# Mutating a nanobody against a PBP domain-containing protein

The target is a PBP domain-containing protein from Emiliania huxleyi.

Target sequence: LKLRAGGASFPAAMYRDITFAYSFLHPTTGGVDISYHSVGSSAGKRWIVDGSRRCDGARPCVTLDWAASDSLLTESDYAAYPDLRMFPTMAGAVVPIFNLPGFREGEDLLLTPALVSKVFRGAVTHWDDPEIVSINPHLALPSARIVLCVRADGSGTTEIFKKALSAFEPEFAERVGASSNAKWGPTNVTRRRLNSGVASFVAHTPFALGYSVLAEARNAGLPFATL

Starting nanobody sequence: EVQLVESGGGLVQAGGSLRLFCAASGFTIGDYWIAWLRQAPGKRREWVALILTDGTTYYADSVKDRFTISRDNAKNTVSLQMNSLKPEDTAIYFCARIRLGIADLWGQGTQVTVSS

Structure prediction before any mutation:
């Protein structure tokens, strides 16, 4: 028996470890094989209700037995698919991750939510902007453009991040909004798939700033900003 | 045991040139990103130049086209060629080993003084 799952990248490492441990502990139970595919919250929600139409572009499509999402199903989702249920399984934080060459071990980068909003909507474009410098007086902030990295795929991580930024800065709410999609207004951004793709880009790109879940930042060994 | 040592600093006239060296002991310098930073009296430490493991280089706007960072893997050194020096380039210059954006090893620094 094979069970297929997919969705948010935030819990992917945990789910893979748990499902692997389960299959190892029950080798004689008839080969129940549980797989989790990190495809993003939006794809996971879509695939659990219409699996034949959204299979990460791959053919043939497979039906999901369960899915994970960083964001909730809507009332219209429940109306259309009344037998769906959501269960909370784990919690984590969405954090800004960065790569600033020359950052001393033990230093903290402070970015207020309003300042993060200004960066991600393109109002603050350089690491040595007076607004960043004024709240980080002891850091060696470079005269360099911020290289923004955002999710390319539909993402509950993106939705959580945009909701937080929108709550703290009205202009962000107006210009960008709070959605799971990869649209960031006129801001010039680099796009990568999944939380791991953003983390990998930030790890390999000087002066980069992105967002990911705390677990992914720690697994990648990346510093993340204090809000 | 593991260290970086800067050398090549000194006094130079404005418009002149100077070459700084950063020598690594106890590790292979080509396996890491290496940065030059500087600090003038009464000012914050300032990033100057960066060389990645693949040889890609980056420069602060204030030194672009005047400074050149390079690596000599055979000598296990990184150097900073500084041309067209200005009095505002006067500072203590440091090299640093960079891992994931964090400087985990620093040199003691070498003084560069540019007289007008």
């Amino acid at each position: 028996l094979k069970l297929r799952a997919g969705g948010a990248s935030f819990p992917a490492a945990m789910y893979r470890d748990i499902t692997f441990a389960y299959s190892f502990l029950h080798p004689t139970t008839g080969g129940v094989d549980i797989s989790y595919h990190s495809v993003g919250s939006s794809a996971g929600k879509r695939w659990i209700v219409d699996g034949s139409r959204r299979c990460d572009g791959a053919r043939p499509c497979v039906t999901l037995d369960w899915a994970a999402s960083d964001s909730l199903l809507t009332e219209s989702d429940y109306a259309a698919y009344p037998d769906l249920r959501m269960f909370p399984t784990m919690a984590g934080a969405v954090v800004p991750i960065f790569n600033l060459p020359g950052f001393r071990e033990g230093e903290d980068l402070l970015l207020t939510p309003a300042l993060v909003s200004k960066v991600f909507r393109g109002a603050v474009t350089h690491w040595d902007d007076p607004e960043i410098v004024s709240i980080n007086p002891h850091l060696a902030l470079p005269s360099a453009r911020i290289v923004l990295c955002v999710r390319a795929d539909g993402s509950g991580t993106t939705e959580i991040f945009k909701k937080a930024l929108s709550a703290f800065e009205p202009e962000f709410a107006e210009r960008v909004g709070a959605s799971s999609n990869a649209k960031w207004g006129p801001t010039n951004v680099t796009r990568r798939r999944l939380n791991s793709g953003v983390a990998s880009f930030v790890a390999h790109t000087p002066f980069a700033l992105g967002y990911s879940v705390l677990a992914e930042a720690r697994n990648a060994g990346l510093p993340f900003a204090t809000l | 045991e593991v260290q970086l040592v800067e050398s090549g600093g000194g006094l130079v006239q404005a418009g002149g040139s100077l070459r700084l060296f950063c020598a690594a002991s106890g590790f292979t310098i080509g396996d890491y990103w290496i940065a030059w930073l500087r600090q003038a009296p009464g000012k914050r430490r300032e990033w100057v130049a960066l060389i990645l493991t693949d040889g890609t280089t980056y420069y602060a706007d204030s030194v672009k086209d005047r400074f050149t960072i390079s690596r000599d893997n055979a000598k296990n050194t990184v150097s900073l060629q500084m041309n067209s020096l200005k009095p505002e380039d006067t500072a203590i210059y440091f090299c640093a080993r960079i891992r994931l954006g964090i400087a985990d090893l620093w040199g003691q620094g070498t003084q560069v003084t540019v007289s007008s």

Every structure and outcome below reflects how a prediction sees the interface, and none was measured in a lab.

## Ile98Ser

Ile98Ser, in the binder's CDR3 (numbered sequentially along the chain), is computed to be favorable and becomes the best design so far. Isoleucine rests against target Pro101, whereas serine only grazes it, and binder Arg44 loses its hydrogen bond to the backbone of target Pro137. These changes are losses, so the contacts do not explain the gain.

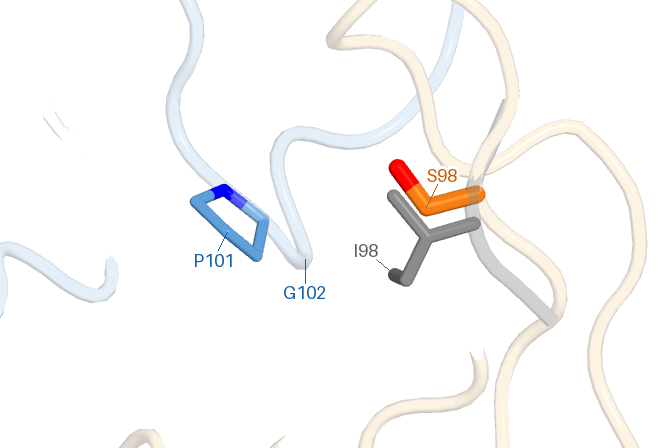
Ile98Ser beside target Pro101 and Gly102, with the old side chain in gray, the new one in orange and target residues in blue. The close-ups each come from a single predicted structure, whose polar contacts are dashed; the text follows the consensus of the predictions, so the two can differ.

## Ile102Trp

Further along CDR3, Ile102Trp is computed to be neutral, so isoleucine stays. Isoleucine contacts target Glu105 and Pro223. Tryptophan keeps both, adds target Phe103 and Arg104, and donates a hydrogen bond to the backbone of target Gly221. There seems to be room for a large ring, but the extra contact brings no clear benefit.

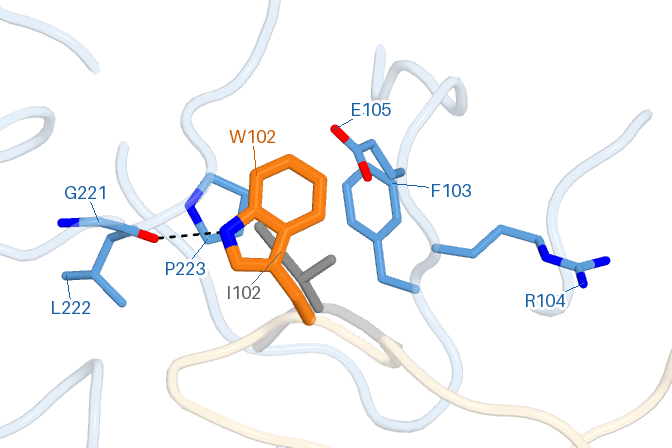
Ile102Trp with target Phe103, Arg104, Glu105, Gly221, Leu222 and Pro223.

## Gly101Phe

The CDR3 mutation Gly101Phe is computed to be strongly unfavorable and is dropped. Glycine lightly brushes target Asn99, Leu100, Phe103 and Pro223. With phenylalanine, the binder cannot be placed reliably, so there are no new contacts to interpret. The loop may need glycine's small size or unusual backbone freedom to lie against the target.

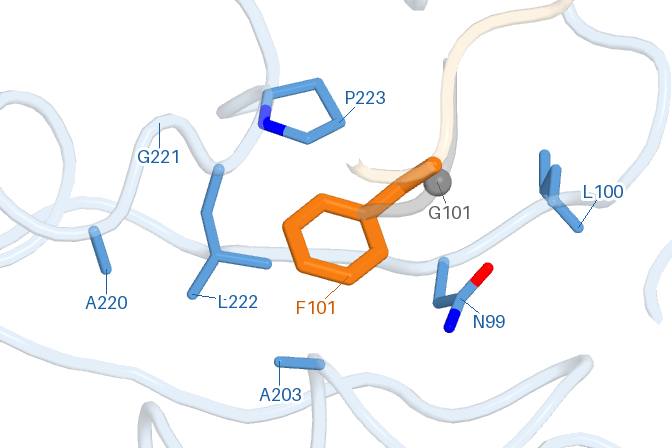
Gly101Phe with target Asn99, Leu100, Ala203 and the stretch from Ala220 to Pro223.

## Ser98Leu

Back at binder position 98, Ser98Leu comes out about even, and serine is retained. Leucine restores firmer contact with target Pro101. Binder Arg44 gains hydrogen bonds to the backbone of target Pro137 and Leu139, and binder Leu100 settles against target Ala203. Meanwhile, binder Leu37 and Trp47 lose their contacts with target Gly102 and Pro142, respectively.

Since leucine does about as well as serine, bulk alone is unlikely to be the original isoleucine's drawback. Its branching next to the backbone may suit this loop less well.

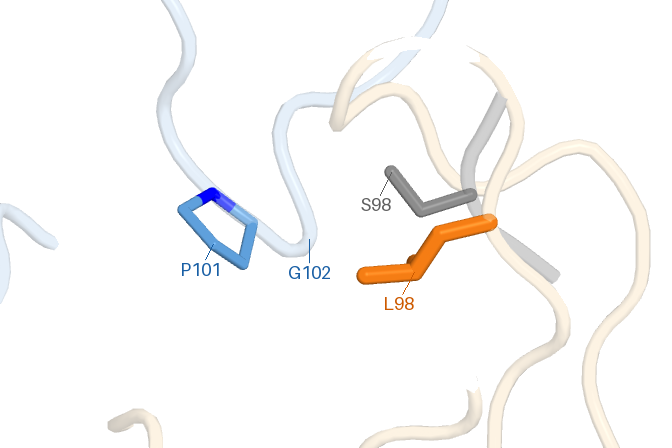
Ser98Leu next to target Pro101 and Gly102.

## Tyr58Thr

In the binder's CDR2, Tyr58Thr is computed to be unfavorable. The tyrosine ring lies against target Pro206 and Phe207, while the short threonine only just reaches Phe207. Binder Leu50 picks up contact with target Phe207, and binder Asp61 forms a hydrogen bond to target Ser143, but these apparently do not make up for the lost ring. Tyrosine stays.

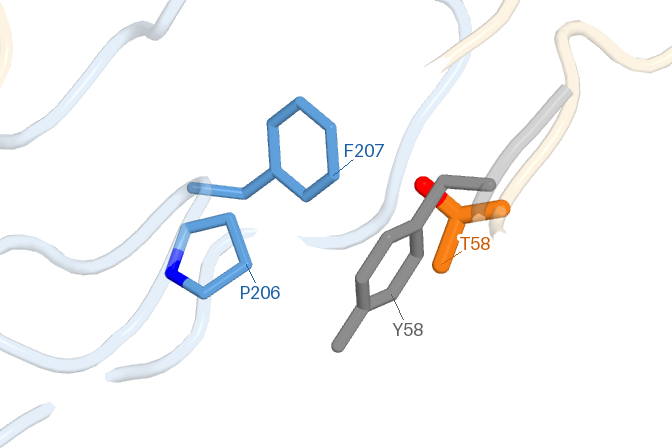
Tyr58Thr alongside target Pro206 and Phe207.

## Tyr58Arg

Tyr58Arg is also computed to be unfavorable relative to the best design so far. Arginine is long enough to keep the contact with target Phe207, but it gives up the one with Pro206. A flexible, charged side chain is probably a poorer match for this nonpolar pair than a flat aromatic ring.

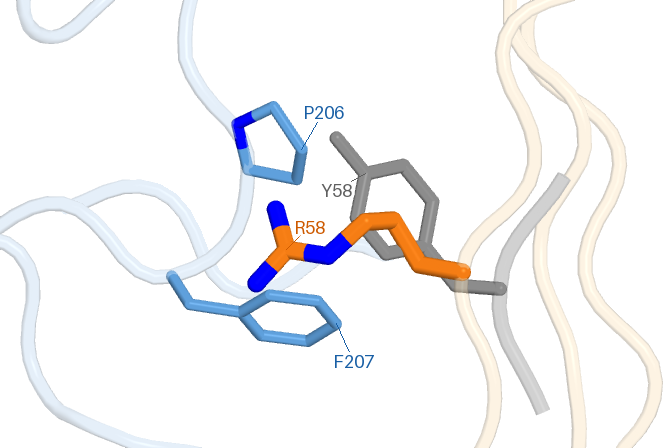
Tyr58Arg with target Pro206 and Phe207.

## Trp33Lys

A strongly unfavorable result is computed for Trp33Lys, in CDR1, and tryptophan is kept. Its indole spreads across target Asn99, His204, Thr205 and Pro206, whereas the lysine variant has no dependable predicted arrangement on the target. The broad ring likely acts as an anchor that a thin, charged chain cannot replace, although this variant does not separate lost shape from added charge.

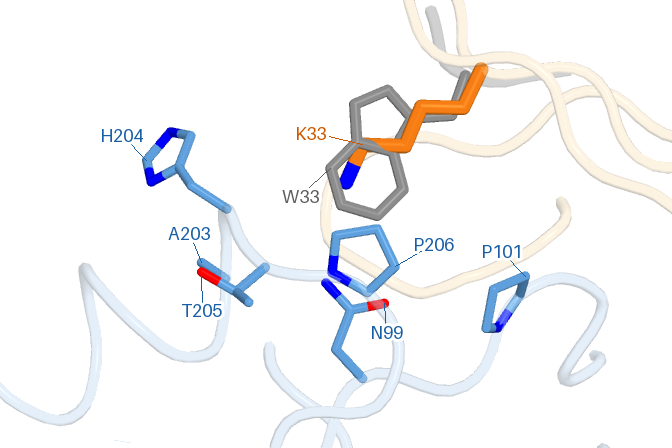
Trp33Lys among target Asn99, Pro101, Ala203, His204, Thr205 and Pro206.

## Leu52Val

Shortening a CDR2 side chain with Leu52Val is computed to be unfavorable, so leucine remains. Leucine reaches target Pro206, while valine makes no consistent contact with the target. Both are hydrophobic, which suggests that the cost comes from losing reach.

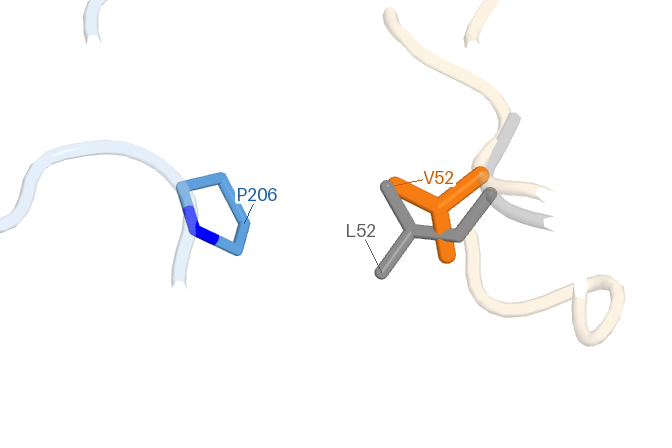
Leu52Val near target Pro206.

## Ile102Pro

Ile102Pro, in CDR3, is computed to be unfavorable and is set aside. Proline keeps isoleucine's contacts with target Glu105 and Pro223 and adds Phe103 and Arg104, so lost contact is not the explanation. Given that tryptophan is tolerated here, the difficulty may lie in the backbone, which proline constrains and deprives of an amide hydrogen.

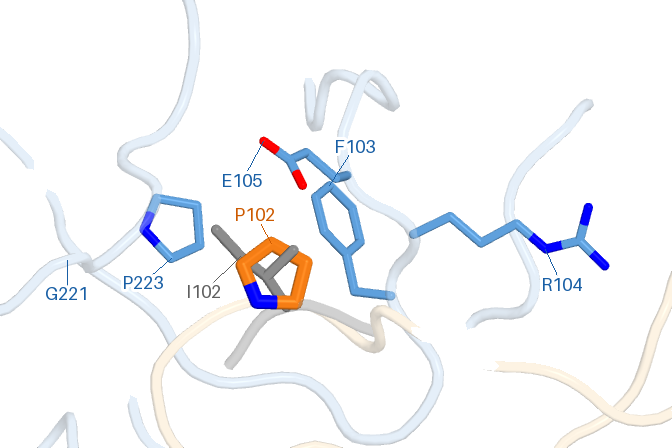
Ile102Pro with target Phe103, Arg104, Glu105, Gly221 and Pro223.

## Tyr58Phe

For Tyr58Phe, the computed effect is neutral, and the best design so far keeps tyrosine. Phenylalanine lacks the hydroxyl but lies against target Pro206 and Phe207 just as tyrosine does. Together with the threonine and arginine variants, this points to the aromatic ring as the useful part of this CDR2 residue.

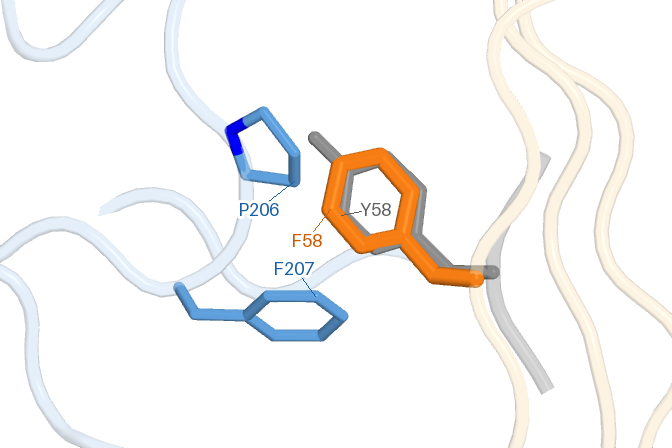
Tyr58Phe beside target Pro206 and Phe207.

## Leu100Arg

In CDR3, Leu100Arg is computed to be favorable, making Ile98Ser+Leu100Arg the best design so far. The binder's leucine skims target Ala203, Ala220, Gly221, Leu222 and Pro223. Arginine touches the same residues lightly and also brushes target Asn99.

So small a change in contacts does not explain the gain, and no new salt bridge appears. One possibility is that a loosely covered position suits a side chain that is comfortable in water.

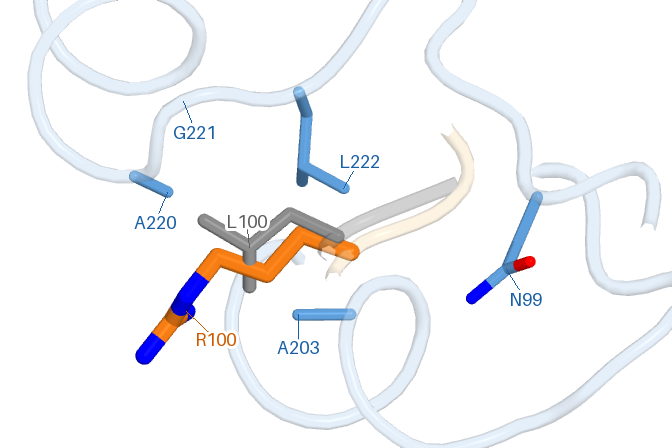
Leu100Arg with target Asn99, Ala203, Ala220, Gly221 and Leu222.

## Gly101Tyr

Next door in CDR3, Gly101Tyr is computed to be strongly unfavorable and is not kept. Glycine's light touches on target Asn99, Leu100, Phe103 and Pro223 give way to firmer contact with Gly221, Leu222 and Pro223. Elsewhere, binder Trp33 trades target Thr205 for Pro101, binder Leu37 loses target Gly102, and binder Ile102 loses target Pro223. Making room for the ring seems to disturb the surrounding interface.

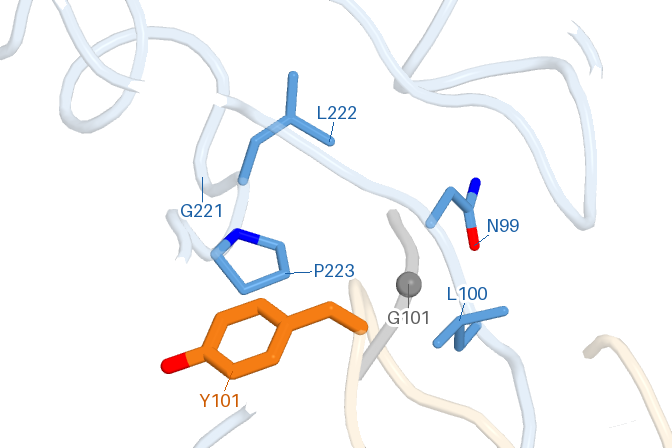
Gly101Tyr with target Asn99, Leu100, Gly221, Leu222 and Pro223.

## Leu50Asp

The computed outcome of Leu50Asp, in CDR2, is highly unfavorable, and the variant is discarded. Leucine sits against target Pro101 and Pro206, but with aspartate the prediction yields no trustworthy complex. A carboxylate between these proline rings would probably have to shed water without finding a compensating partner.

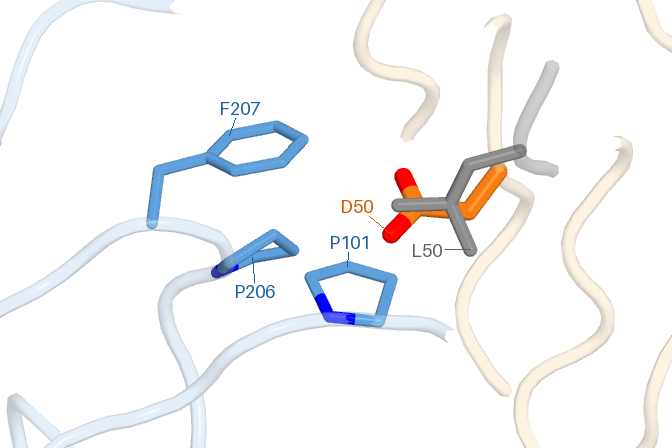
Leu50Asp near target Pro101, Pro206 and Phe207.

## Leu52Trp

Enlarging a CDR2 side chain with Leu52Trp is computed to be strongly unfavorable, so leucine again stays. Both residues contact target Pro206. In the variant, binder Trp33 gains contact with target Pro101, binder Leu50 reaches target Phe207, and binder Ser98 forms a hydrogen bond to the backbone of target Pro101.

These additions do not account for the drop. With valine also unfavorable, the position may accept only a narrow range of sizes and shapes.

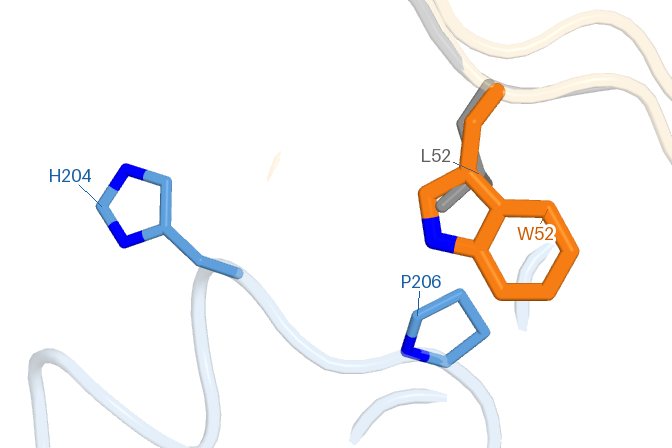
Leu52Trp beside target His204 and Pro206.

## Gly101Thr

Gly101Thr is computed to be strongly unfavorable, leaving glycine in place in CDR3. Threonine presses against target Asn99 and Pro223, which glycine only brushes, while binder Leu37 and Trp106 both lose contact with target Gly102. A modest side chain thus carries a large penalty, as the aromatic ones do, supporting the idea that the loop needs glycine's compactness or flexibility.

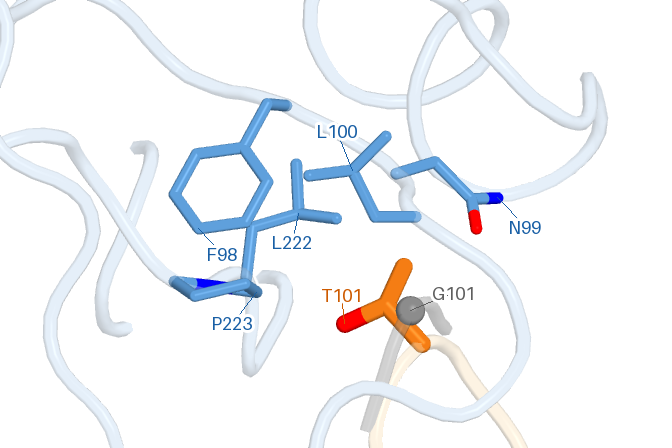
Gly101Thr with target Phe98, Asn99, Leu100, Leu222 and Pro223.

## Leu50Trp

The CDR2 mutation Leu50Trp is computed to be favorable and joins the best design so far. Tryptophan keeps leucine's contacts with target Pro101 and Pro206 and extends to target Asn99, Leu100 and Phe207. Binder Trp47 also gains contact with target Pro101, and the backbone of binder Asp61 forms a hydrogen bond to target Ser143.

Aromatic faces pair well with proline rings, and the indole plausibly fills space between these two target segments that leucine leaves open.

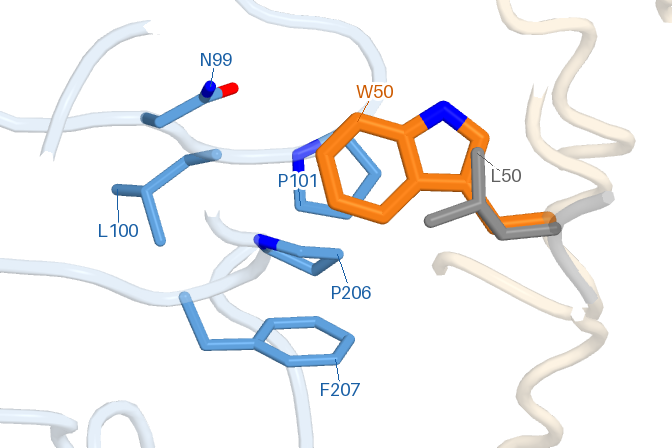
Leu50Trp among target Asn99, Leu100, Pro101, Pro206 and Phe207.

## Trp50Val

At the same position, Trp50Val is computed to be unfavorable, and tryptophan is retained. Valine holds on to target Pro101 but loses Asn99, Leu100, Pro206 and Phe207. Binder Ala103 gains a backbone hydrogen bond with target Glu105, while binder Asp104 comes close to that same negatively charged residue. The like charges may contribute, but reduced coverage of a largely nonpolar patch is the simpler inference.

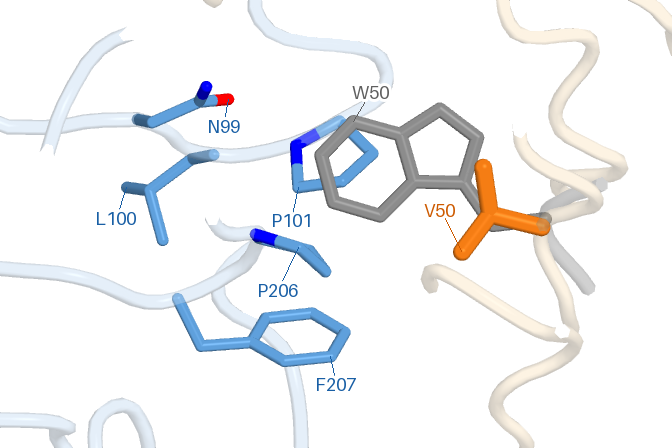
Trp50Val with target Asn99, Leu100, Pro101, Pro206 and Phe207.

## Leu50Trp+Ile98Ser+Leu100Arg

The best design overall is Leu50Trp+Ile98Ser+Leu100Arg. It is computed to be far more favorable than the starting nanobody, and its interface is predicted with confidence.

Final sequence: EVQLVESGGGLVQAGGSLRLFCAASGFTIGDYWIAWLRQAPGKRREWVAWILTDGTTYYADSVKDRFTISRDNAKNTVSLQMNSLKPEDTAIYFCARSRRGIADLWGQGTQVTVSS

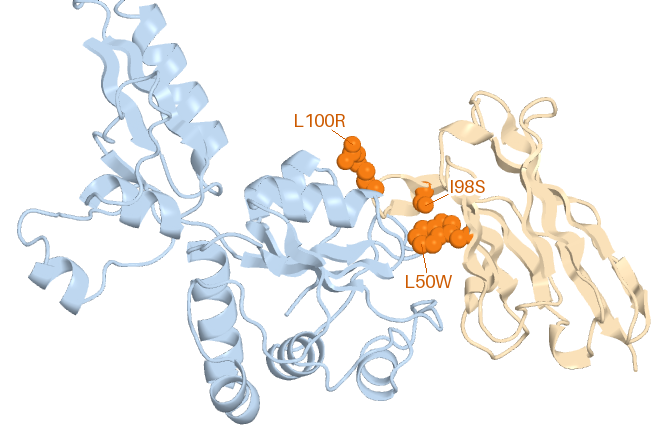
The whole final complex, with the target in pale blue, the binder in pale orange and the side chains of Leu50Trp+Ile98Ser+Leu100Arg as orange spheres.

## What this target wants from a binder

The predictions favor broad aromatic and hydrophobic coverage of target Pro101, Pro206 and Phe207. On the binder, that means tryptophan at 33 and 50, a medium-sized leucine at 52, and tyrosine or phenylalanine at 58.

In CDR3, they favor glycine at 101 and arginine over leucine at 100. Serine and leucine do similarly well at 98, as do isoleucine and tryptophan at 102.

The final model also involves binder residues that no variant tests. Ala103 forms a backbone hydrogen bond with target Phe103. In the framework, Arg45 makes a salt bridge with target Glu107, Trp47 covers target Pro101, Pro142 and Phe207, Asp61 meets target Ser143, and Leu37 and Trp106 lie against target Gly102.

The predictions argue most strongly against lysine at binder position 33, aspartate at 50, tryptophan at 52 and replacing glycine at 101. They also disfavor valine at 50 or 52, losing the ring at 58, and proline at 102. Extra contact alone is a poor guide, since tryptophan is favorable at 50, neutral at 102 and strongly unfavorable at 52, even though each of those variants gains contacts.